Researcher: The target is a DUF4258 domain-containing protein from Roseateles: MTFKKFSIPQLERHIRRIVAQPTRVLWTRHAKQRMRQRHVSLEDALECLRKGRIGLPPEVDIPSARLICRLQWYGAARNVQVCVALDDEDPELIVVTVIA

The starting antibody Fv, with its heavy chain (HC) and light chain (LC) each numbered sequentially, is: VH: DVQLQESGPSLVKPSQTLSLTCSVTGDSIEFDGWSWIRKFPGNRLEYMGFVDMLGNAYYNPSLKSRISITRDTSKNQYYLDLNSVTTEDTATYYCANYNLEYWGQGTLVTVSA VL: DIVLTQSPATLSVTPGNSVSLSCRASQSIKKYLHWYQQKSHESPRLLIKYASQLLSGIPSRFSGSGSGTDFTLSINSVETEDFGMYFCQQGKTNPYTFGGGTKLEIK

The two are predicted to dock like this:
Amino acid sequence: MTFKKFSIPQLERHIRRIVAQPTRVLWTRHAKQRMRQRHVSLEDALECLRKGRIGLPPEVDIPSARLICRLQWYGAARNVQVCVALDDEDPELIVVTVIA
Amino acid sequence: DVQLQESGPSLVKPSQTLSLTCSVTGDSIEFDGWSWIRKFPGNRLEYMGFVDMLGNAYYNPSLKSRISITRDTSKNQYYLDLNSVTTEDTATYYCANYNLEYWGQGTLVTVSA
Amino acid sequence: DIVLTQSPATLSVTPGNSVSLSCRASQSIKKYLHWYQQKSHESPRLLIKYASQLLSGIPSRFSGSGSGTDFTLSINSVETEDFGMYFCQQGKTNPYTFGGGTKLEIK
Repeated sequence: MTFKKFSIPQLERHIRRIVAQPTRVLWTRHAKQRMRQRHVSLEDALECLRKGRIGLPPEVDIPSARLICRLQWYGAARNVQVCVALDDEDPELIVVTVIA
Repeated sequence: DVQLQESGPSLVKPSQTLSLTCSVTGDSIEFDGWSWIRKFPGNRLEYMGFVDMLGNAYYNPSLKSRISITRDTSKNQYYLDLNSVTTEDTATYYCANYNLEYWGQGTLVTVSA
Repeated sequence: DIVLTQSPATLSVTPGNSVSLSCRASQSIKKYLHWYQQKSHESPRLLIKYASQLLSGIPSRFSGSGSGTDFTLSINSVETEDFGMYFCQQGKTNPYTFGGGTKLEIK
């Protein structure tokens, strides 16, 4: 619930803090499949999490109550977007999907 | 469906290097951290260290001068090297992911002359 | 190193009764305390992460509580498959450490 009250800059700072400890980033099977299909490396996705911006308002995923953020970063001459889920109860960052 | 399997020698002589391989199936090792844990006779567990998804290793300070944990993402394997072993290194060695949710079956390594 | 002290060392129980296992940390580990079960000739099995979060597939008779230095694993109505070793583990501070274990055995 706390993350619903965060501003976009606060969410971005929080995500960057988690990504500084990369073992706290959990990659879903779907996200890994998308990265393979779209030829997005782990390094590219992490750079998006480290430097990307949240351009659209975050949305609550109703079934999980998680806050979904989409970060966007233009790296390696292509637009990479990484969708992450934040849960007040988990210290980890969940990568839901990758768009490129 | 993630499965981990330790492999390597079951008997190592003192002063030698203990070398183990963890083979991972069902998922790529690229997207997680990977740990080594050992269990001594008498049920004492020791966390030995891990390698993260960027290839950086982090070791228990008690082992730092003797331990190396590395990985090979192309083979989907990661490795333990423990130098200069003594009989006190006799233990069952386990591989596991960083969060210790997935474990190998364990392999007993005996250090004996 | 953060020392985790588990008590009792051995706990004898008749199936159907409830038990509590204690884990005490030598300094605050907040909620970075995890519980494992290990049966004879098997690998450890993660039961509870972050003090109280039950993993998928673990029976609801298992629960965890605590934060800081004092943690409890509770088993409501012990079943015969629950006998074995139980370990706590802290994941806050390097080196990560395990408790000495509690053996849960049939009375």

Modeller: All structures and binding effects here, however plausible, are computed rather than measured.

Researcher: Is HC F31W expected to keep, gain or lose binding?

Modeller: It is predicted to keep it about level, so the parent sequence stays. In CDR-H1, tryptophan lies against target W27, K32, M35 and L42, just as phenylalanine does, although HC E30 loses its contact with target L42. The larger ring seems to fit without adding anything.

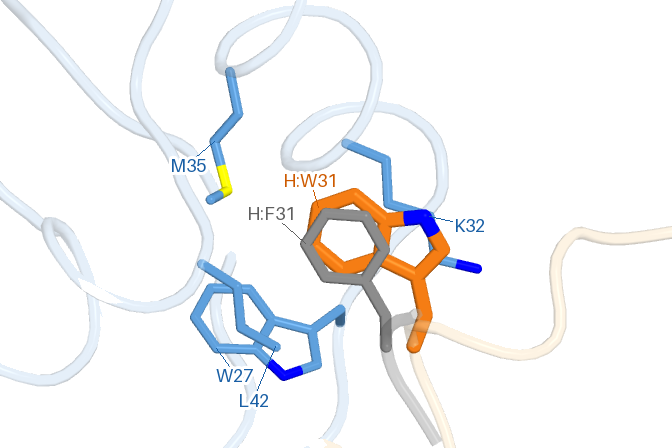
HC F31W beside target W27, K32, M35 and L42, with the old side chain gray, the new one orange and the target blue. Dashes in these pictures mark polar contacts in a single prediction; the discussion ignores those that don't recur across predictions.

Researcher: Where does HC F31L stand relative to the parent sequence?

Modeller: Far behind in predicted binding. The mutant has no reliable placement on the target, so its contacts are unknown. Leucine is hydrophobic too, but probably lacks the broad face needed to cover this patch.

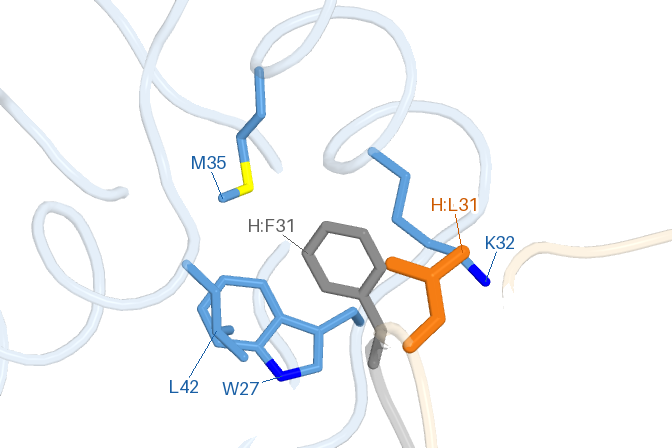
HC F31L laid onto the parent's pose, with target W27, K32, M35 and L42.

Researcher: With HC F50S, should we expect the binder to improve?

Modeller: No, expect a steep decline. HC F50, in CDR-H2, rests against target T23, and with serine the complex becomes uncertain. A small polar side chain may leave a gap there.

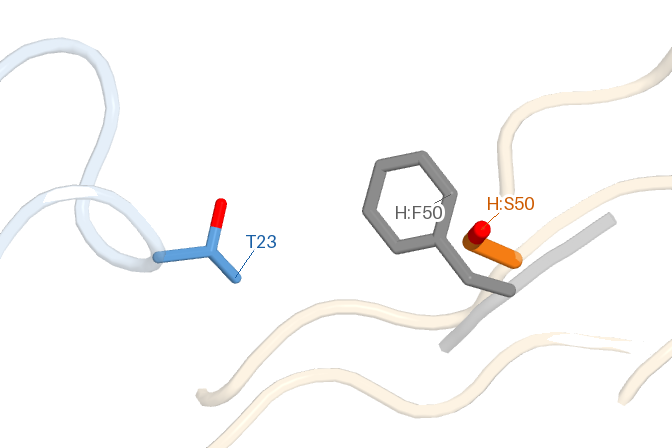
HC F50S near target T23.

Researcher: Is HC Y98L likely to keep, gain or lose binding?

Modeller: It is predicted to lose a great deal. This CDR-H3 tyrosine also presses against target T23, while the leucine mutant has no dependable binding arrangement. The ring may be what matters, though its hydroxyl goes too.

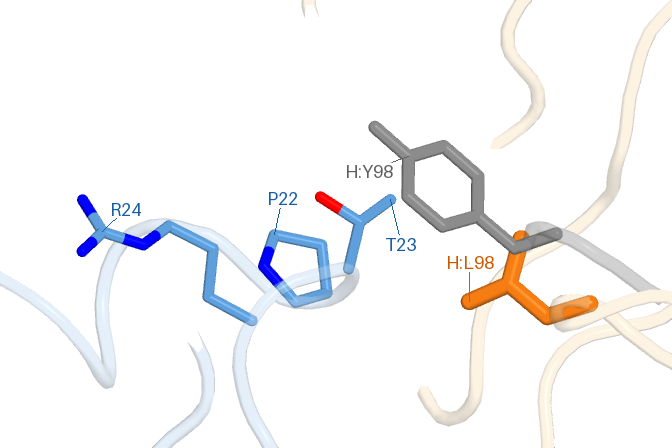
HC Y98L with target P22, T23 and R24.

Researcher: How does HC F50L compare with the parent sequence?

Modeller: It is predicted to fall far behind, with no trustworthy fit to replace the ring's contact with target T23. Taken with serine, this suggests that the position needs phenylalanine's size or flat shape as well as its hydrophobicity.

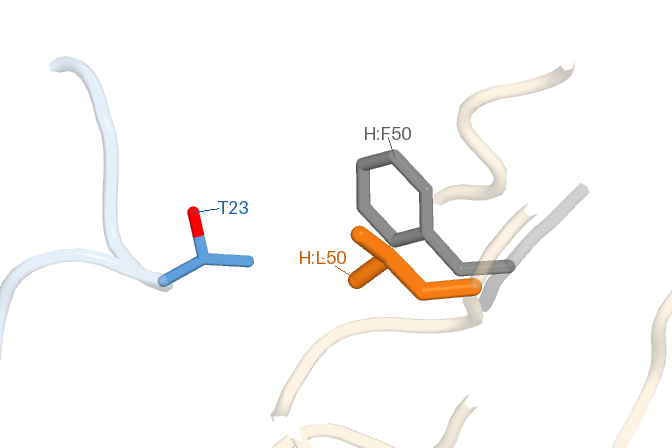
HC F50L near target T23.

Researcher: Should we expect an improvement from LC Y50Q?

Modeller: No, a large decline is expected. In CDR-L2, this tyrosine lies against target P91 and E92 and hydrogen bonds to E92. The mutant's placement is unresolved. Glutamine can form hydrogen bonds, but presumably cannot replace a ring resting on proline.

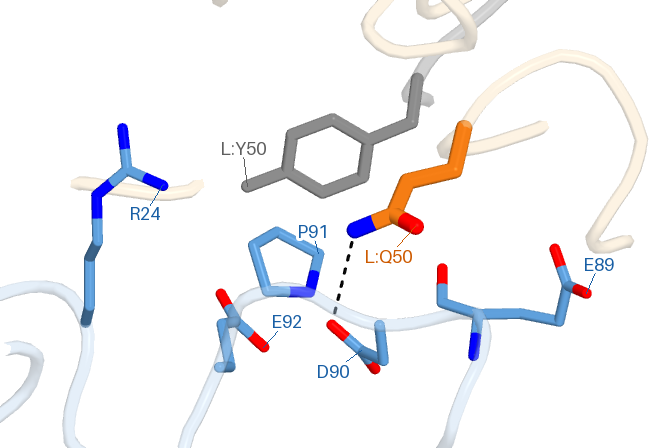
LC Y50Q with target R24 and E89 through E92.

Researcher: Does LC Q53Y keep, gain or lose binding?

Modeller: It loses heavily in the prediction. LC Q53, also in CDR-L2, hydrogen bonds to the backbone of target E89, whereas the mutant has no convincing docked structure. Tyrosine may be too bulky and rigid to offer that bond from the same place.

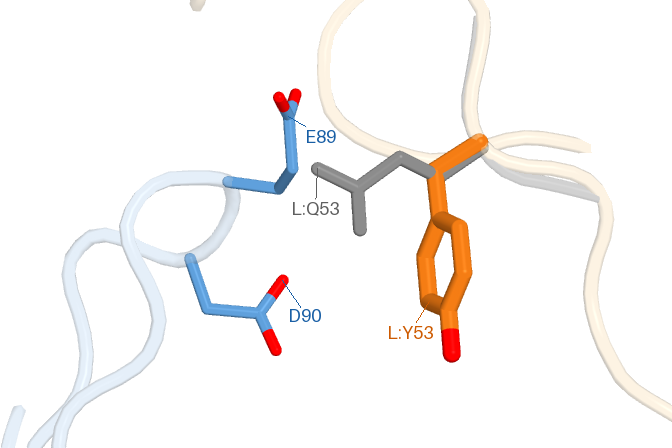
LC Q53Y laid onto the parent's pose, with target E89 and D90.

Researcher: Where does HC E30D stand against the parent sequence?

Modeller: Far behind, as modelled, and its placement is uncertain. HC E30, in CDR-H1, touches target L42, and aspartate keeps the charge with a shorter reach. But HC F31W loses that contact and stays level, so the contact alone does not explain the drop.

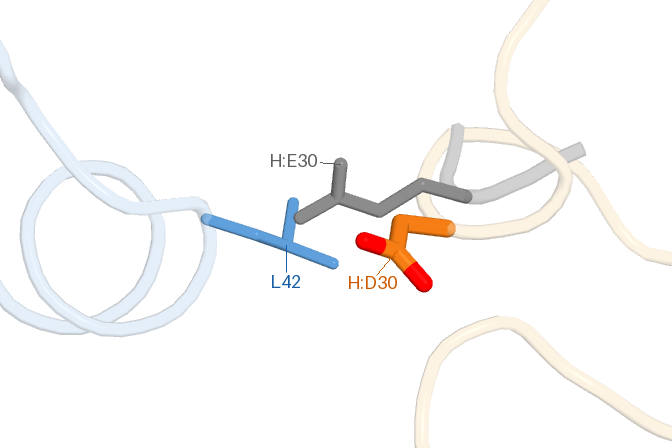
HC E30D near target L42.

Researcher: If we introduce LC Y50L, should binding improve?

Modeller: No, expect it to fall sharply, with no well-defined complex. Leucine offers neither a flat ring for target P91 nor a hydroxyl for target E92. Alongside glutamine, this suggests that neither polarity nor hydrophobic bulk is enough by itself.

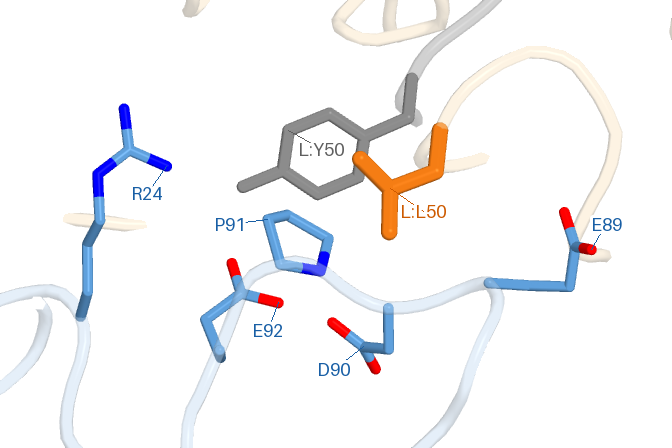
LC Y50L with target R24 and E89 through E92.

Researcher: Is HC Y58F expected to keep, gain or lose binding?

Modeller: It is predicted to gain, and this mutant becomes the parent sequence. The replacement removes a hydroxyl in CDR-H2. Neither ring touches the target consistently, so direct contacts do not explain the gain. An indirect effect on the neighbouring loop is possible.

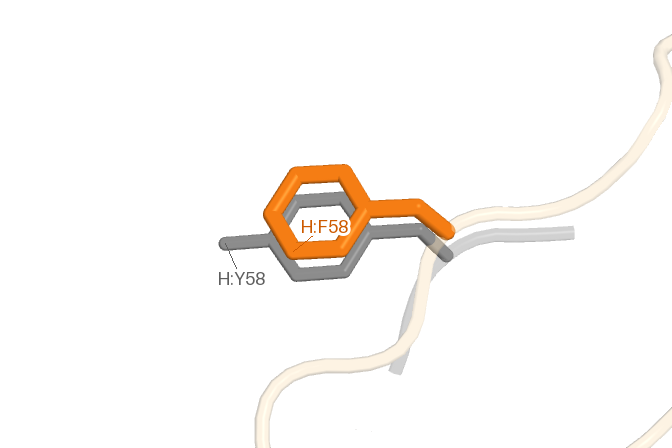
HC Y58F, with no target residue close enough to be drawn.

Researcher: Where does HC F31W stand when added to this new parent sequence?

Modeller: Behind it in predicted binding, so F31 stays. Tryptophan again covers target W27, K32, M35 and L42, and HC E30 again loses target L42. The contacts do not show why the same replacement is neutral in one background and costly in the other.

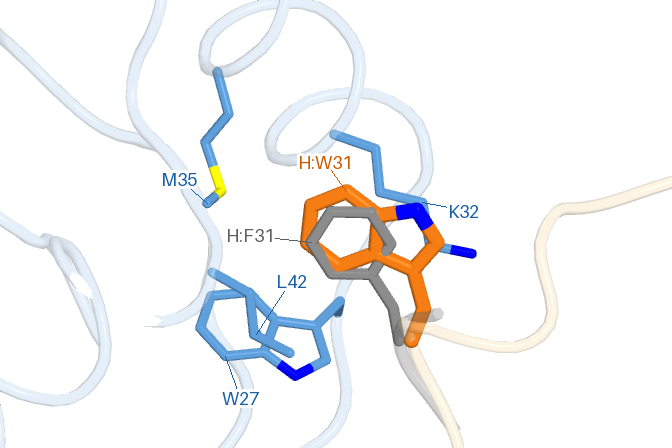
HC F31W with target W27, K32, M35 and L42.

Researcher: Should we expect HC M53I to improve the binder?

Modeller: No, expect a decline. In the current parent sequence, this CDR-H2 methionine touches target P22, T23 and L42. Isoleucine keeps P22 and picks up target L46, but gives up T23 and L42. Methionine's flexible, unbranched chain probably follows this surface better.

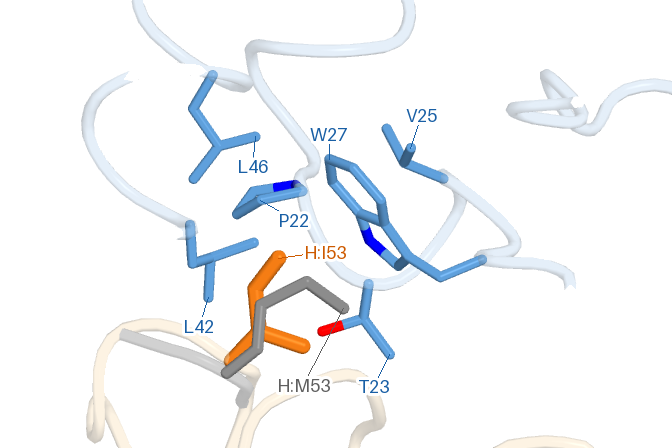
HC M53I with target P22, T23, V25, W27, L42 and L46.

Researcher: Is HC F31E likely to keep, gain or lose binding?

Modeller: A large loss is predicted, and the mutant cannot be placed with confidence. Glutamate could in principle pair with target K32, but HC D27 already does. Swapping the ring for a charge beside target W27, M35 and L42 probably sacrifices hydrophobic packing.

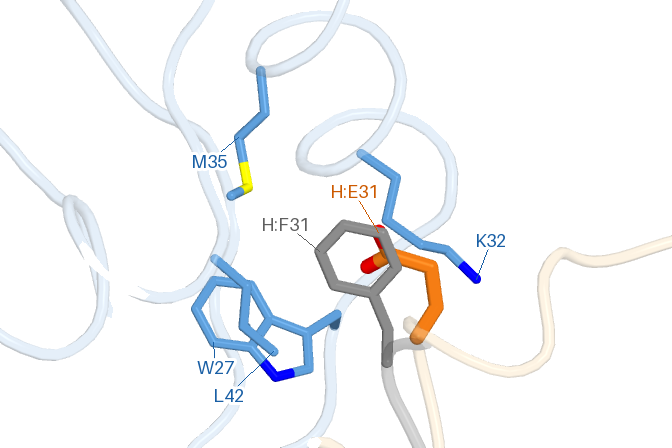
HC F31E laid onto the parent's pose, with target W27, K32, M35 and L42.

Researcher: How does LC Y50W compare with the parent sequence?

Modeller: Far behind in the prediction, with no settled binding geometry. Here the parent's tyrosine hydrogen bonds to target R24 and E92 while lying against P91 and E92. Tryptophan is aromatic but larger and lacks the hydroxyl, so the site seems to need tyrosine's particular combination of shape and polarity.

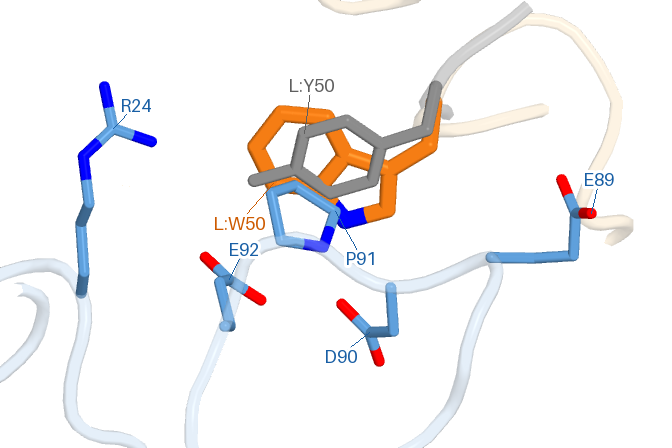
LC Y50W with target R24 and E89 through E92.

Researcher: If we introduce HC N99R, should we expect an improvement?

Modeller: Yes, improvement is expected, and the replacement is kept. In CDR-H3, asparagine hydrogen bonds to target E92. Arginine forms a salt bridge with E92, lies against it and target L26, and hydrogen bonds to the backbone of target T23 and V25. Its length and positively charged tip probably let it engage the acid and the backbone carbonyls together.

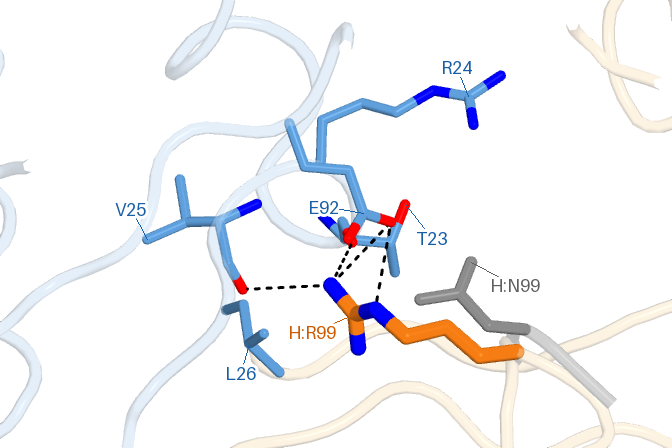
HC N99R with target T23, R24, V25, L26 and E92.

Researcher: Which design is best overall?

Modeller: HC Y58F+N99R, which is predicted to bind far better than the start and has a confidently modelled interface: VH: DVQLQESGPSLVKPSQTLSLTCSVTGDSIEFDGWSWIRKFPGNRLEYMGFVDMLGNAFYNPSLKSRISITRDTSKNQYYLDLNSVTTEDTATYYCANYRLEYWGQGTLVTVSA VL: DIVLTQSPATLSVTPGNSVSLSCRASQSIKKYLHWYQQKSHESPRLLIKYASQLLSGIPSRFSGSGSGTDFTLSINSVETEDFGMYFCQQGKTNPYTFGGGTKLEIK

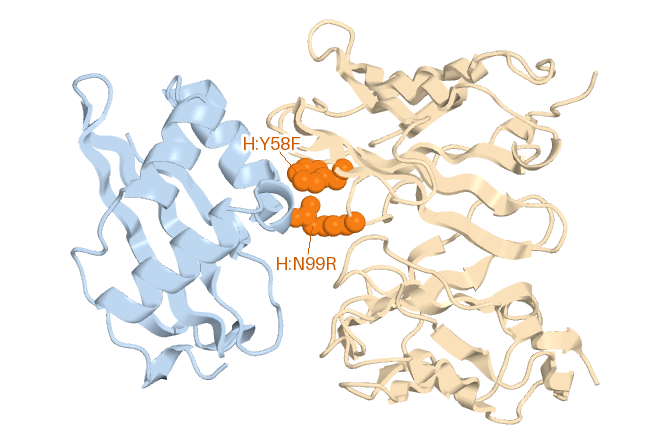
The final complex, with the target pale blue, the binder pale orange and the side chains that differ from the start as orange spheres.

Researcher: What does this target want from a binder?

Modeller: The predictions favor aromatic rings on its nonpolar surfaces: HC F31 against target W27, K32, M35 and L42, and HC F50 and Y98 against target T23, with flexible HC M53 alongside. They also favor glutamate at HC 30 and phenylalanine at HC 58, for less clear reasons.

At the target's acidic loop, E89 through E92, they favor positive charge and well-placed hydrogen bonds: HC R99 and LC Y50 at E92, and LC Q53 at the E89 backbone. The final model also pairs LC K31 with target E89 and HC D27 with target K32, though neither position is varied.

The predictions argue against trading the contacting rings for leucine or polar side chains, enlarging them to tryptophan, branching HC 53, shortening HC 30 or putting tyrosine at LC 53.